Mutating an antibody Fv against a putative lipoprotein from Bacillales

The target is a putative lipoprotein from Bacillales: MKKIVIPTLSIILLFGCSYEDEQDELGELSSEPLEVEIFLEPDVQVDESVEVETEVTQGGKPVDDAHEVEFEIRVADTEEGIFIEAEPQGDGIYSISYSFAEDGIYEVQSHVTARGMHIMPVETVKVHP

The starting Fv, with its heavy (HC) and light (LC) chains each numbered sequentially, is: VH: EVKLLESGPGLVQPSQTLSLTCTVSGFSLTDHSVSWVRQPPGKGLEWIAAISGAGGTDYNSALKSRLSINRDTSKSQVFLKMNSLQTEDTAIYFCTRLSFGDDGGYWGPGTMVTVSS VL: DIQMTQSPPSLSASLGDKVTITCQASQDIDKALAWYQQKPGKAPRQLIRYASRLILGTPSRFSGSGSGRDFSFSISNVASEDIASYYCLQFKNLQTFGAGTKLEIK

Structure prediction before any mutation:
């Protein structure tokens, strides 16, 4: 015989609840650091279409409401680059599809603004002729 | 086109509560954070609060005990409340969607709030 | 909260001068710094993102540099339309404006 007992325990926890406990959960973003990672093939070909992804999590949970996510793509050791707005994919993933017109070594940096934070990881990619 | 427009009481007495409304258009509040920034006359800009797309809130730590930010996503409105007003809270209050992308962000024209007896 | 120390609080320049404004962050903010212009009676306008990148439409006489904690903003060939207050903004964690610099033209 199967019985549902769990709902009764929830009700007990709510009895006489302090208004203090609810304020912090409802009103504040987590203090946990934003975790941002880039997923990109380290070696690609000129004119090859590749997916560039960045994963955004906080406390192990996906962040799907990032304020802005862009990728900056630049030749390594230069300050000039292009910016491309990423598309949200769900599960904390933001991505672009990109192809490199010239061989060389590039830096791909994600720029993630979310949860009051801005995190800018960088990855290197080698583009082969 | 993205727009933000502030509205508020203009003149408020000390110790009262300020209530400001930001009405937005051209984007969904569930997709972007909206911030409040104030500027006392002749002084600099001060970021004071934000509400994120998920509804999470952030506050300037010096003001946090007096601030509350909320929204109504169906009406495209963001609300700011500030308790226990003092004359030092006299400022232009801007509603803004800050951006660190190419568009440079979006600002309302600001609304003047004077705290005076 | 991250504090931003901006200097000088005011500048007086002649047309054609180069001027430089600095901001120092209380902790490492990488390149998460923007520069804003505010003309009298107007909302602020962003000129520079990521410390050195001009926003589309920003004249090339504006420039920015720095990373970590120390940042600078320069106007070369100052023009009369540059009469404004200038602010840095850190956006690494929350947002903090510098106190601002008023630029006057003689």
């Amino acid at each position: 015989m199967k019985k549902i007992v769990i709902p009764t325990l929830s009700i007990i926890l709510l009895f006489g609840c302090s208004y203090e406990d609810e304020q912090d959960e409802l009103g504040e973003l987590s203090s946990e650091p934003l975790e941002v990672e880039i997923f990109l093939e380290p070696d690609v070909q000129v004119d090859e279409s590749v997916e560039v992804e960045t994963e955004v999590t906080q406390g192990g949970k996906p962040v799907d409401d990032a304020h802005e996510v862009e990728f900056e793509i630049r030749v390594a050791d230069t300050e000039e680059g292009i910016f491309i707005e990423a598309e949200p994919q769900g599960d904390g993933i933001y991505s672009i599809s990109y192809s490199f017109a010239e061989d060389g070594i590039y830096e791909v940096q994600s720029h993630v603004t979310a949860r009051g934070m801005h995190i800018m990881p960088v990855e290197t990619v080698k583009v082969h002729p | 086109e993205v727009k933000l427009l502030e509205s508020g009481p203009g003149l408020v007495q000390p110790s009262q509560t300020l209530s400001l409304t930001c009405t937005v258009s051209g984007f969904s509040l569930t997709d972007h954070s909206v911030s409040w920034v104030r500027q006392p006359p002749g002084k600099g800009l001060e970021w004071i609060a934000a509400i994120s797309g998920a509804g999470g809130t952030d506050y300037n730590s010096a003001l946090k005990s007096r601030l509350s930010i909320n929204r109504d996503t169906s009406k495209s409105q963001v609300f700011l409340k500030m308790n226990s007003l003092q004359t030092e809270d006299t400022a232009i209050y801007f509603c803004t969607r800050l951006s660190f992308g190419d568009d440079g962000g979006y600002w309302g024209p600001g609304t003047m709030v004077t705290v005076s007896s | 909260d991250i504090q931003m120390t901006q200097s000088p609080p005011s500048l007086s320049a002649s047309l054609g001068d180069k001027v430089t404004i600095t901001c120092q962050a209380s902790q490492d903010i990488d390149k998460a710094l923007a520069w804003y212009q505010q003309k009298p009676g107007k909302a602020p306008r962003q000129l520079i993102r990521y410390a050195s990148r001009l926003i589309l439409g920003t004249p090339s006489r504006f420039s920015g540099s720095g990373s970590g904690r120390d940042f600078s903003f320069s106007i070369s060939n100052v023009a009369s339309e540059d009469i404004a207050s200038y602010y840095c903004l850190q956006f690494k964690n929350l947002q903090t404006f510098g106190a601002g610099t008023k630029l006057e033209i003689k």

All structures and effects on binding described here come from a predictive model, not from the bench.

1. The binder is altered by LC tyrosine 50 to arginine and LC leucine 94 to aspartate. Its predicted grip on the target is greatly loosened. In the starting design, LC Tyr50 lies against the target's Phe83, His111 and His118, while LC Leu94 makes a main-chain hydrogen bond with target Gly116. The variant cannot be placed reliably, so its contacts are unknown. Removing a ring from that aromatic patch is a plausible cause, though the aspartate may share the blame. The start remains the working design.

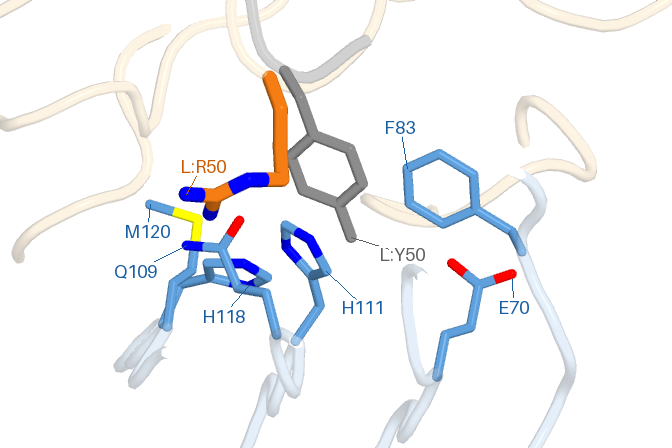
LC tyrosine 50 (gray) to arginine (orange), overlaid on the earlier pose, with target residues including Phe83, His111 and His118 in blue. Dashes in these pictures mark polar contacts in a single prediction; some don't hold up in repeat predictions, and the text doesn't count them.

2. LC arginine 53 to leucine with LC phenylalanine 91 to leucine: a probable impairment, and a large one. LC Arg53 forms a salt bridge with target Glu72, bonds to the Glu79 backbone and leans on Phe83; LC Phe91 rests on target His118. The model finds no convincing placement for the variant. Leucine offers neither charge nor ring, and either loss could matter.

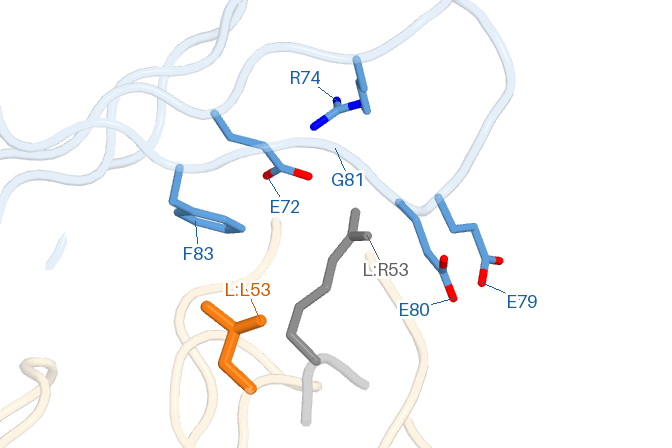
LC arginine 53 to leucine, near target Glu72, Glu79 and Phe83.

3. With LC aspartate 30 to glutamate and LC alanine 32 to serine, predicted binding underperforms the working design. LC Asp30 sits against target Met120, which the longer glutamate only grazes. LC residue 32 stays at the margin of target His118 and Met120 as either alanine or serine. Farther off, HC Leu98 loses its backbone bond to target His67, so the cost may not be purely local.

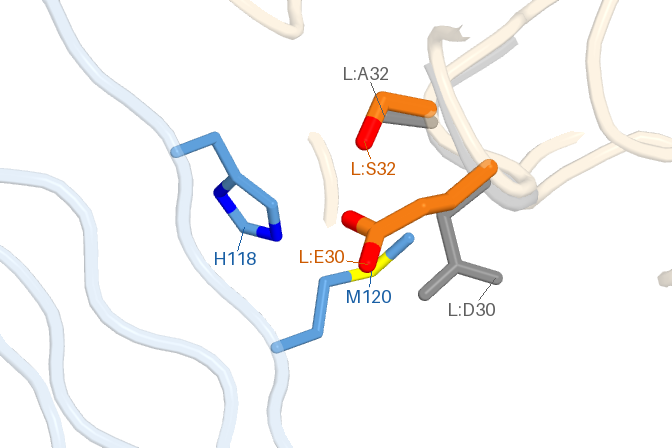
LC aspartate 30 to glutamate and alanine 32 to serine beside target His118 and Met120, with the old binder overlaid on the new pose.

4. For LC arginine 49 to tyrosine and LC phenylalanine 91 to threonine, the computed consequence for complex formation is a heavy loss. LC Arg49, although a framework residue, pairs with target Glu70 and lies against Phe83. Tyrosine cannot supply that charge, and threonine is probably too small to cover target His118 as LC Phe91 does. Without a dependable pose for the variant, both explanations remain inferences.

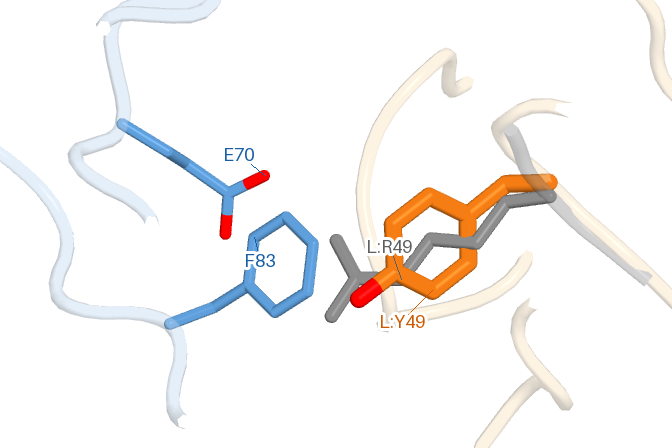
LC arginine 49 to tyrosine, overlaid on the earlier pose beside target Glu70 and Phe83.

5. By the model's reckoning, HC glycine 53 to asparagine with HC serine 99 to asparagine makes a weaker binder than the working design. HC Asn53 gains a hydrogen bond to the backbone of target Asp65, which glycine hardly reaches. However, HC Asn99 gives up the serine's bond to target Glu68, and HC Leu98 loses its bond to target His67. These losses seem to outweigh both the new bond and the easing of a close like-charge approach between HC Asp103 and target Glu68.

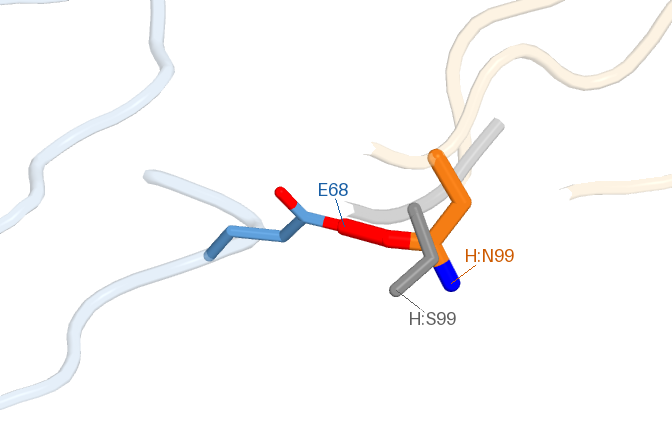
HC serine 99 to asparagine, beside target Glu68.

6. The binder is altered by HC serine 52 to threonine and HC aspartate 58 to glutamate. Its predicted grip is thereby tightened. HC Ser52 merely brushes target Leu29 and Asp65, whereas threonine hydrogen-bonds to Asp65, perhaps because its methyl group helps orient the hydroxyl. HC Glu58 keeps the aspartate's packing against target Leu29. The new bond is an attractive explanation, but neither mutation is tested alone. Both enter the working design.

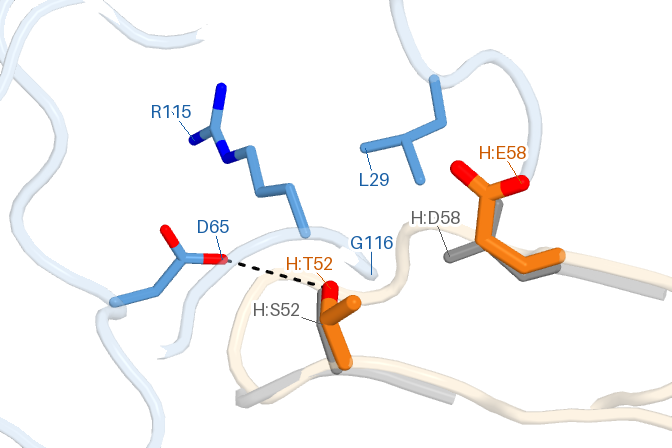
HC serine 52 to threonine and aspartate 58 to glutamate, with target Leu29, Asp65, Arg115 and Gly116.

7. HC histidine 32 to glutamine with LC lysine 92 to threonine: a probable impairment. HC Gln32 stays against target His67 and adds a hydrogen bond to it, and LC Thr92 retains the main-chain bond with target His118. The trouble may lie elsewhere, since HC Thr52 loses its bond to target Asp65 and HC Glu58 comes off target Leu29.

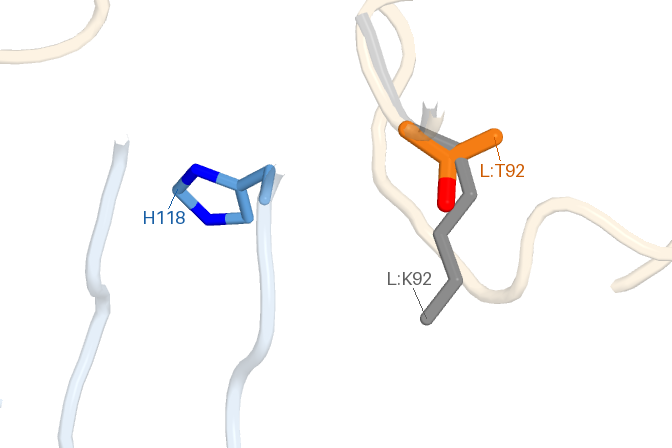
LC lysine 92 to threonine, beside target His118.

8. With LC alanine 32 to serine and LC tyrosine 50 to tryptophan, modelled binding falls far short of the working design. LC Ala32 is peripheral, while LC Tyr50 fits against target Phe83, His111 and His118. No trustworthy pose emerges for the variant. Tryptophan is aromatic but may be too bulky here; the serine, also present in variant 3, cannot be cleared either.

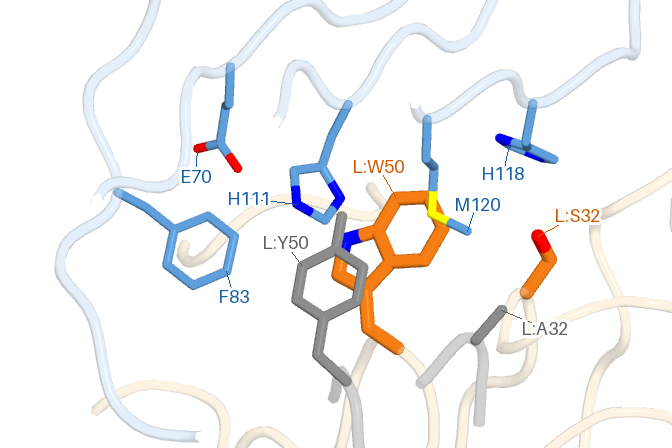
LC tyrosine 50 to tryptophan and alanine 32 to serine, near target Phe83, His111, His118 and Met120.

9. For HC histidine 32 to arginine and LC arginine 53 to lysine, the computed consequence for complex formation is a gain. HC Arg32 keeps the packing against target His67, bonds to its backbone and reaches Glu68 for a salt bridge. LC Lys53 preserves the arginine's contacts with target Glu72, Glu79 and Phe83. Elsewhere, LC Lys31 pairs with target Glu79 and HC Arg71 meets target Glu25, while HC Ala54 and HC Arg97 release target Asp65 and His67, respectively. Better charge pairing with this acidic surface probably helps, though the credit cannot be divided. Both mutations join the working design.

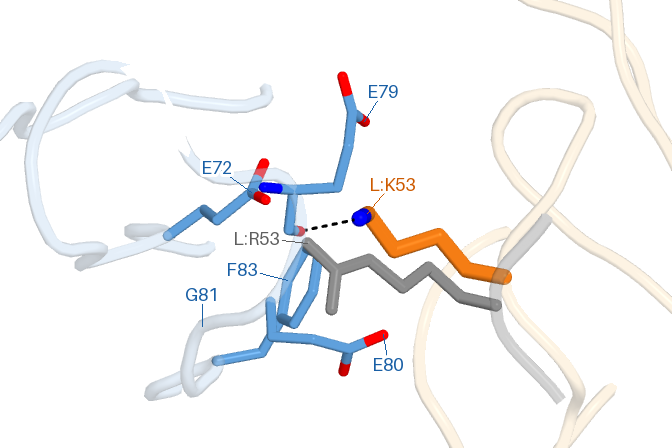
LC arginine 53 to lysine, near target Glu72, Glu79 and Phe83.

10. By the model's reckoning, HC glutamate 58 to leucine with HC phenylalanine 100 to isoleucine gives about as good a binder as the working design. HC Leu58 still lies against target Leu29 and Arg115 but cannot bond to the Gly116 backbone. HC Ile100 packs against target His67 and Glu68, and the backbone bond to Glu68 passes from HC Phe100 to HC Gly101. HC Ser99 loses its bond to that glutamate, but HC Asp103 no longer crowds it, and packing around target His67 grows. The trades apparently cancel, and neither mutation is kept.

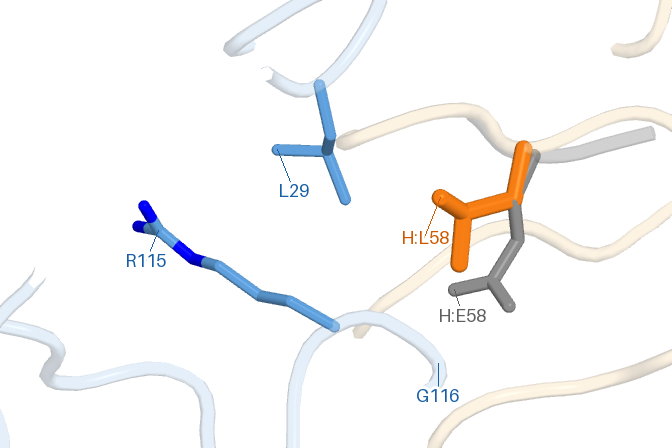
HC glutamate 58 to leucine, with target Leu29, Arg115 and Gly116.

11. The binder is altered by HC arginine 32 to proline and LC lysine 31 to arginine. Its predicted grip is thereby loosened. Proline scarcely reaches target His67 and forfeits both the bond to its backbone and the Glu68 salt bridge. LC Arg31 switches from target Glu79 to Glu72 and bonds to Gln109, but approaches the target's positive Arg74. Either change could be costly, and a new backbone bond from HC Gly101 to target Glu68 does not appear to compensate.

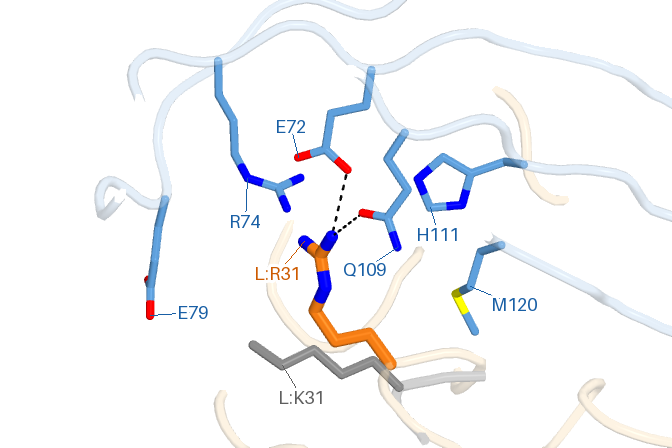
LC lysine 31 to arginine, near target Glu72, Arg74, Glu79 and Gln109.

12. HC glycine 55 to serine with HC serine 99 to alanine: a probable impairment, and a severe one. HC Gly55 makes a main-chain bond with target Gly27, whereas serine there holds no lasting contact. HC Ala99 lacks the hydroxyl that bonds to target Glu68. The Fv shifts, breaking hydrogen bonds from HC Arg32, Thr52 and Ala54 to target His67, Asp65 and Leu26, respectively. Glycine may permit a loop shape that other residues resist.

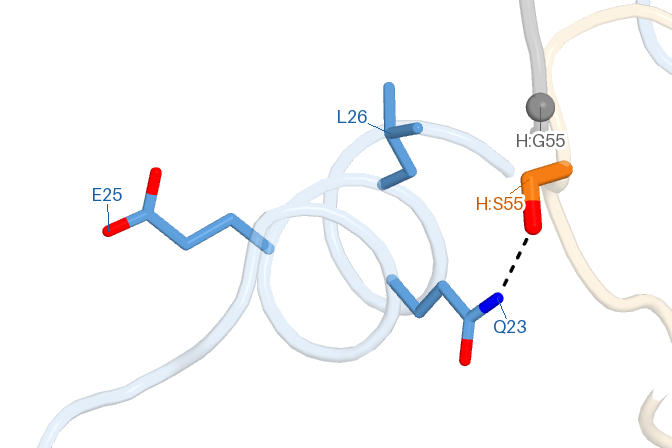
HC glycine 55 to serine, near target Gln23, Glu25 and Leu26.

13. With HC glycine 55 to valine and HC serine 99 to isoleucine, predicted binding greatly underperforms the working design. The bonds to target Gly27 and Glu68 give way to glancing contacts, valine with Leu26 and Leu29 and isoleucine with Glu68. The pose moves again: HC Arg32 stops packing against target His67, HC Ser33 bonds to that histidine through its side chain instead of its backbone, and HC Thr52 loses target Asp65. Branched, nonpolar side chains seem unwelcome at one or both positions.

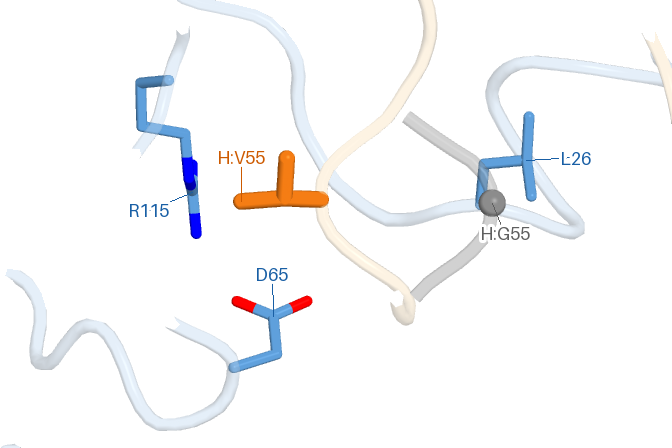
HC glycine 55 to valine near target Leu26, Asp65 and Arg115, with the old binder overlaid on the new pose.

14. For HC serine 33 to histidine and LC leucine 94 to glutamine, the computed consequence for complex formation is a loss. The two positions keep their backbone bonds, to target His67 and Gly116 respectively, and HC His33 adds contact with target Ala114, so the local contacts do not explain it. Indirect effects might: although HC Thr52 gains packing against target Leu29, HC Glu58 and the LC Lys92 side chain lose their bonds to the target backbone, and HC Arg71 stops packing against target Glu25.

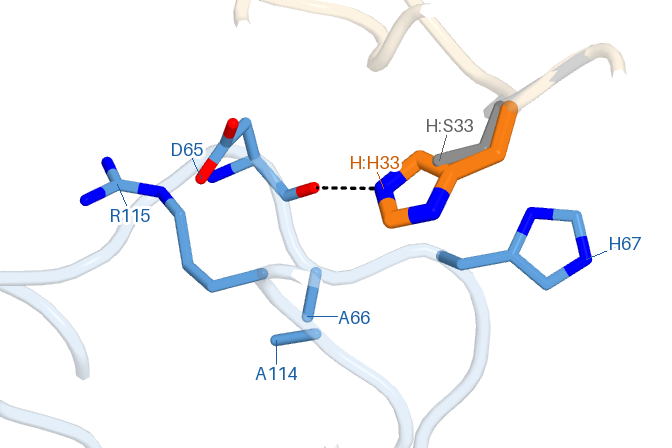
HC serine 33 to histidine, near target Asp65, His67 and Ala114.

The best design is variant 9, predicted to bind far better than the start. It carries HC histidine 32 to arginine, HC serine 52 to threonine, HC aspartate 58 to glutamate and LC arginine 53 to lysine: VH: EVKLLESGPGLVQPSQTLSLTCTVSGFSLTDRSVSWVRQPPGKGLEWIAAITGAGGTEYNSALKSRLSINRDTSKSQVFLKMNSLQTEDTAIYFCTRLSFGDDGGYWGPGTMVTVSS VL: DIQMTQSPPSLSASLGDKVTITCQASQDIDKALAWYQQKPGKAPRQLIRYASKLILGTPSRFSGSGSGRDFSFSISNVASEDIASYYCLQFKNLQTFGAGTKLEIK

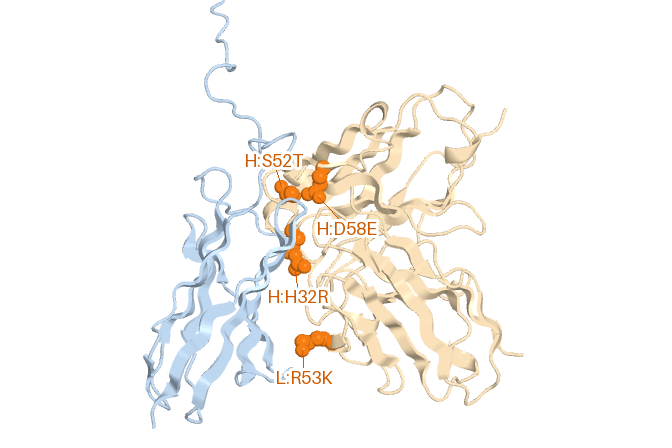
The final complex, with the target pale blue, the binder pale orange and the side chains that differ from the start as orange spheres.

The predictions favor a binder that meets this target's glutamates with positive charge and its rings with rings. On the light chain, that means LC Arg49 against target Glu70, lysine or arginine at LC 53 against target Glu72, and LC Lys31 against target Glu79, with LC Tyr50 and Phe91 covering the target's Phe83, His111 and His118 patch. On the heavy chain, they favor a long cation at HC 32 and small hydroxyl side chains at HC 33 and 99 around target His67 and Glu68, threonine at HC 52 for target Asp65, and glycine at HC 55 where the loop runs along the target backbone. HC 58 and 100 look more forgiving, accepting leucine and isoleucine together.

The predictions disfavor resizing the light-chain aromatics, removing the neighboring positive charges, putting proline at HC 32, and replacing HC Gly55 or Ser99. Because every variant carries two mutations, each of these single-position preferences is an inference.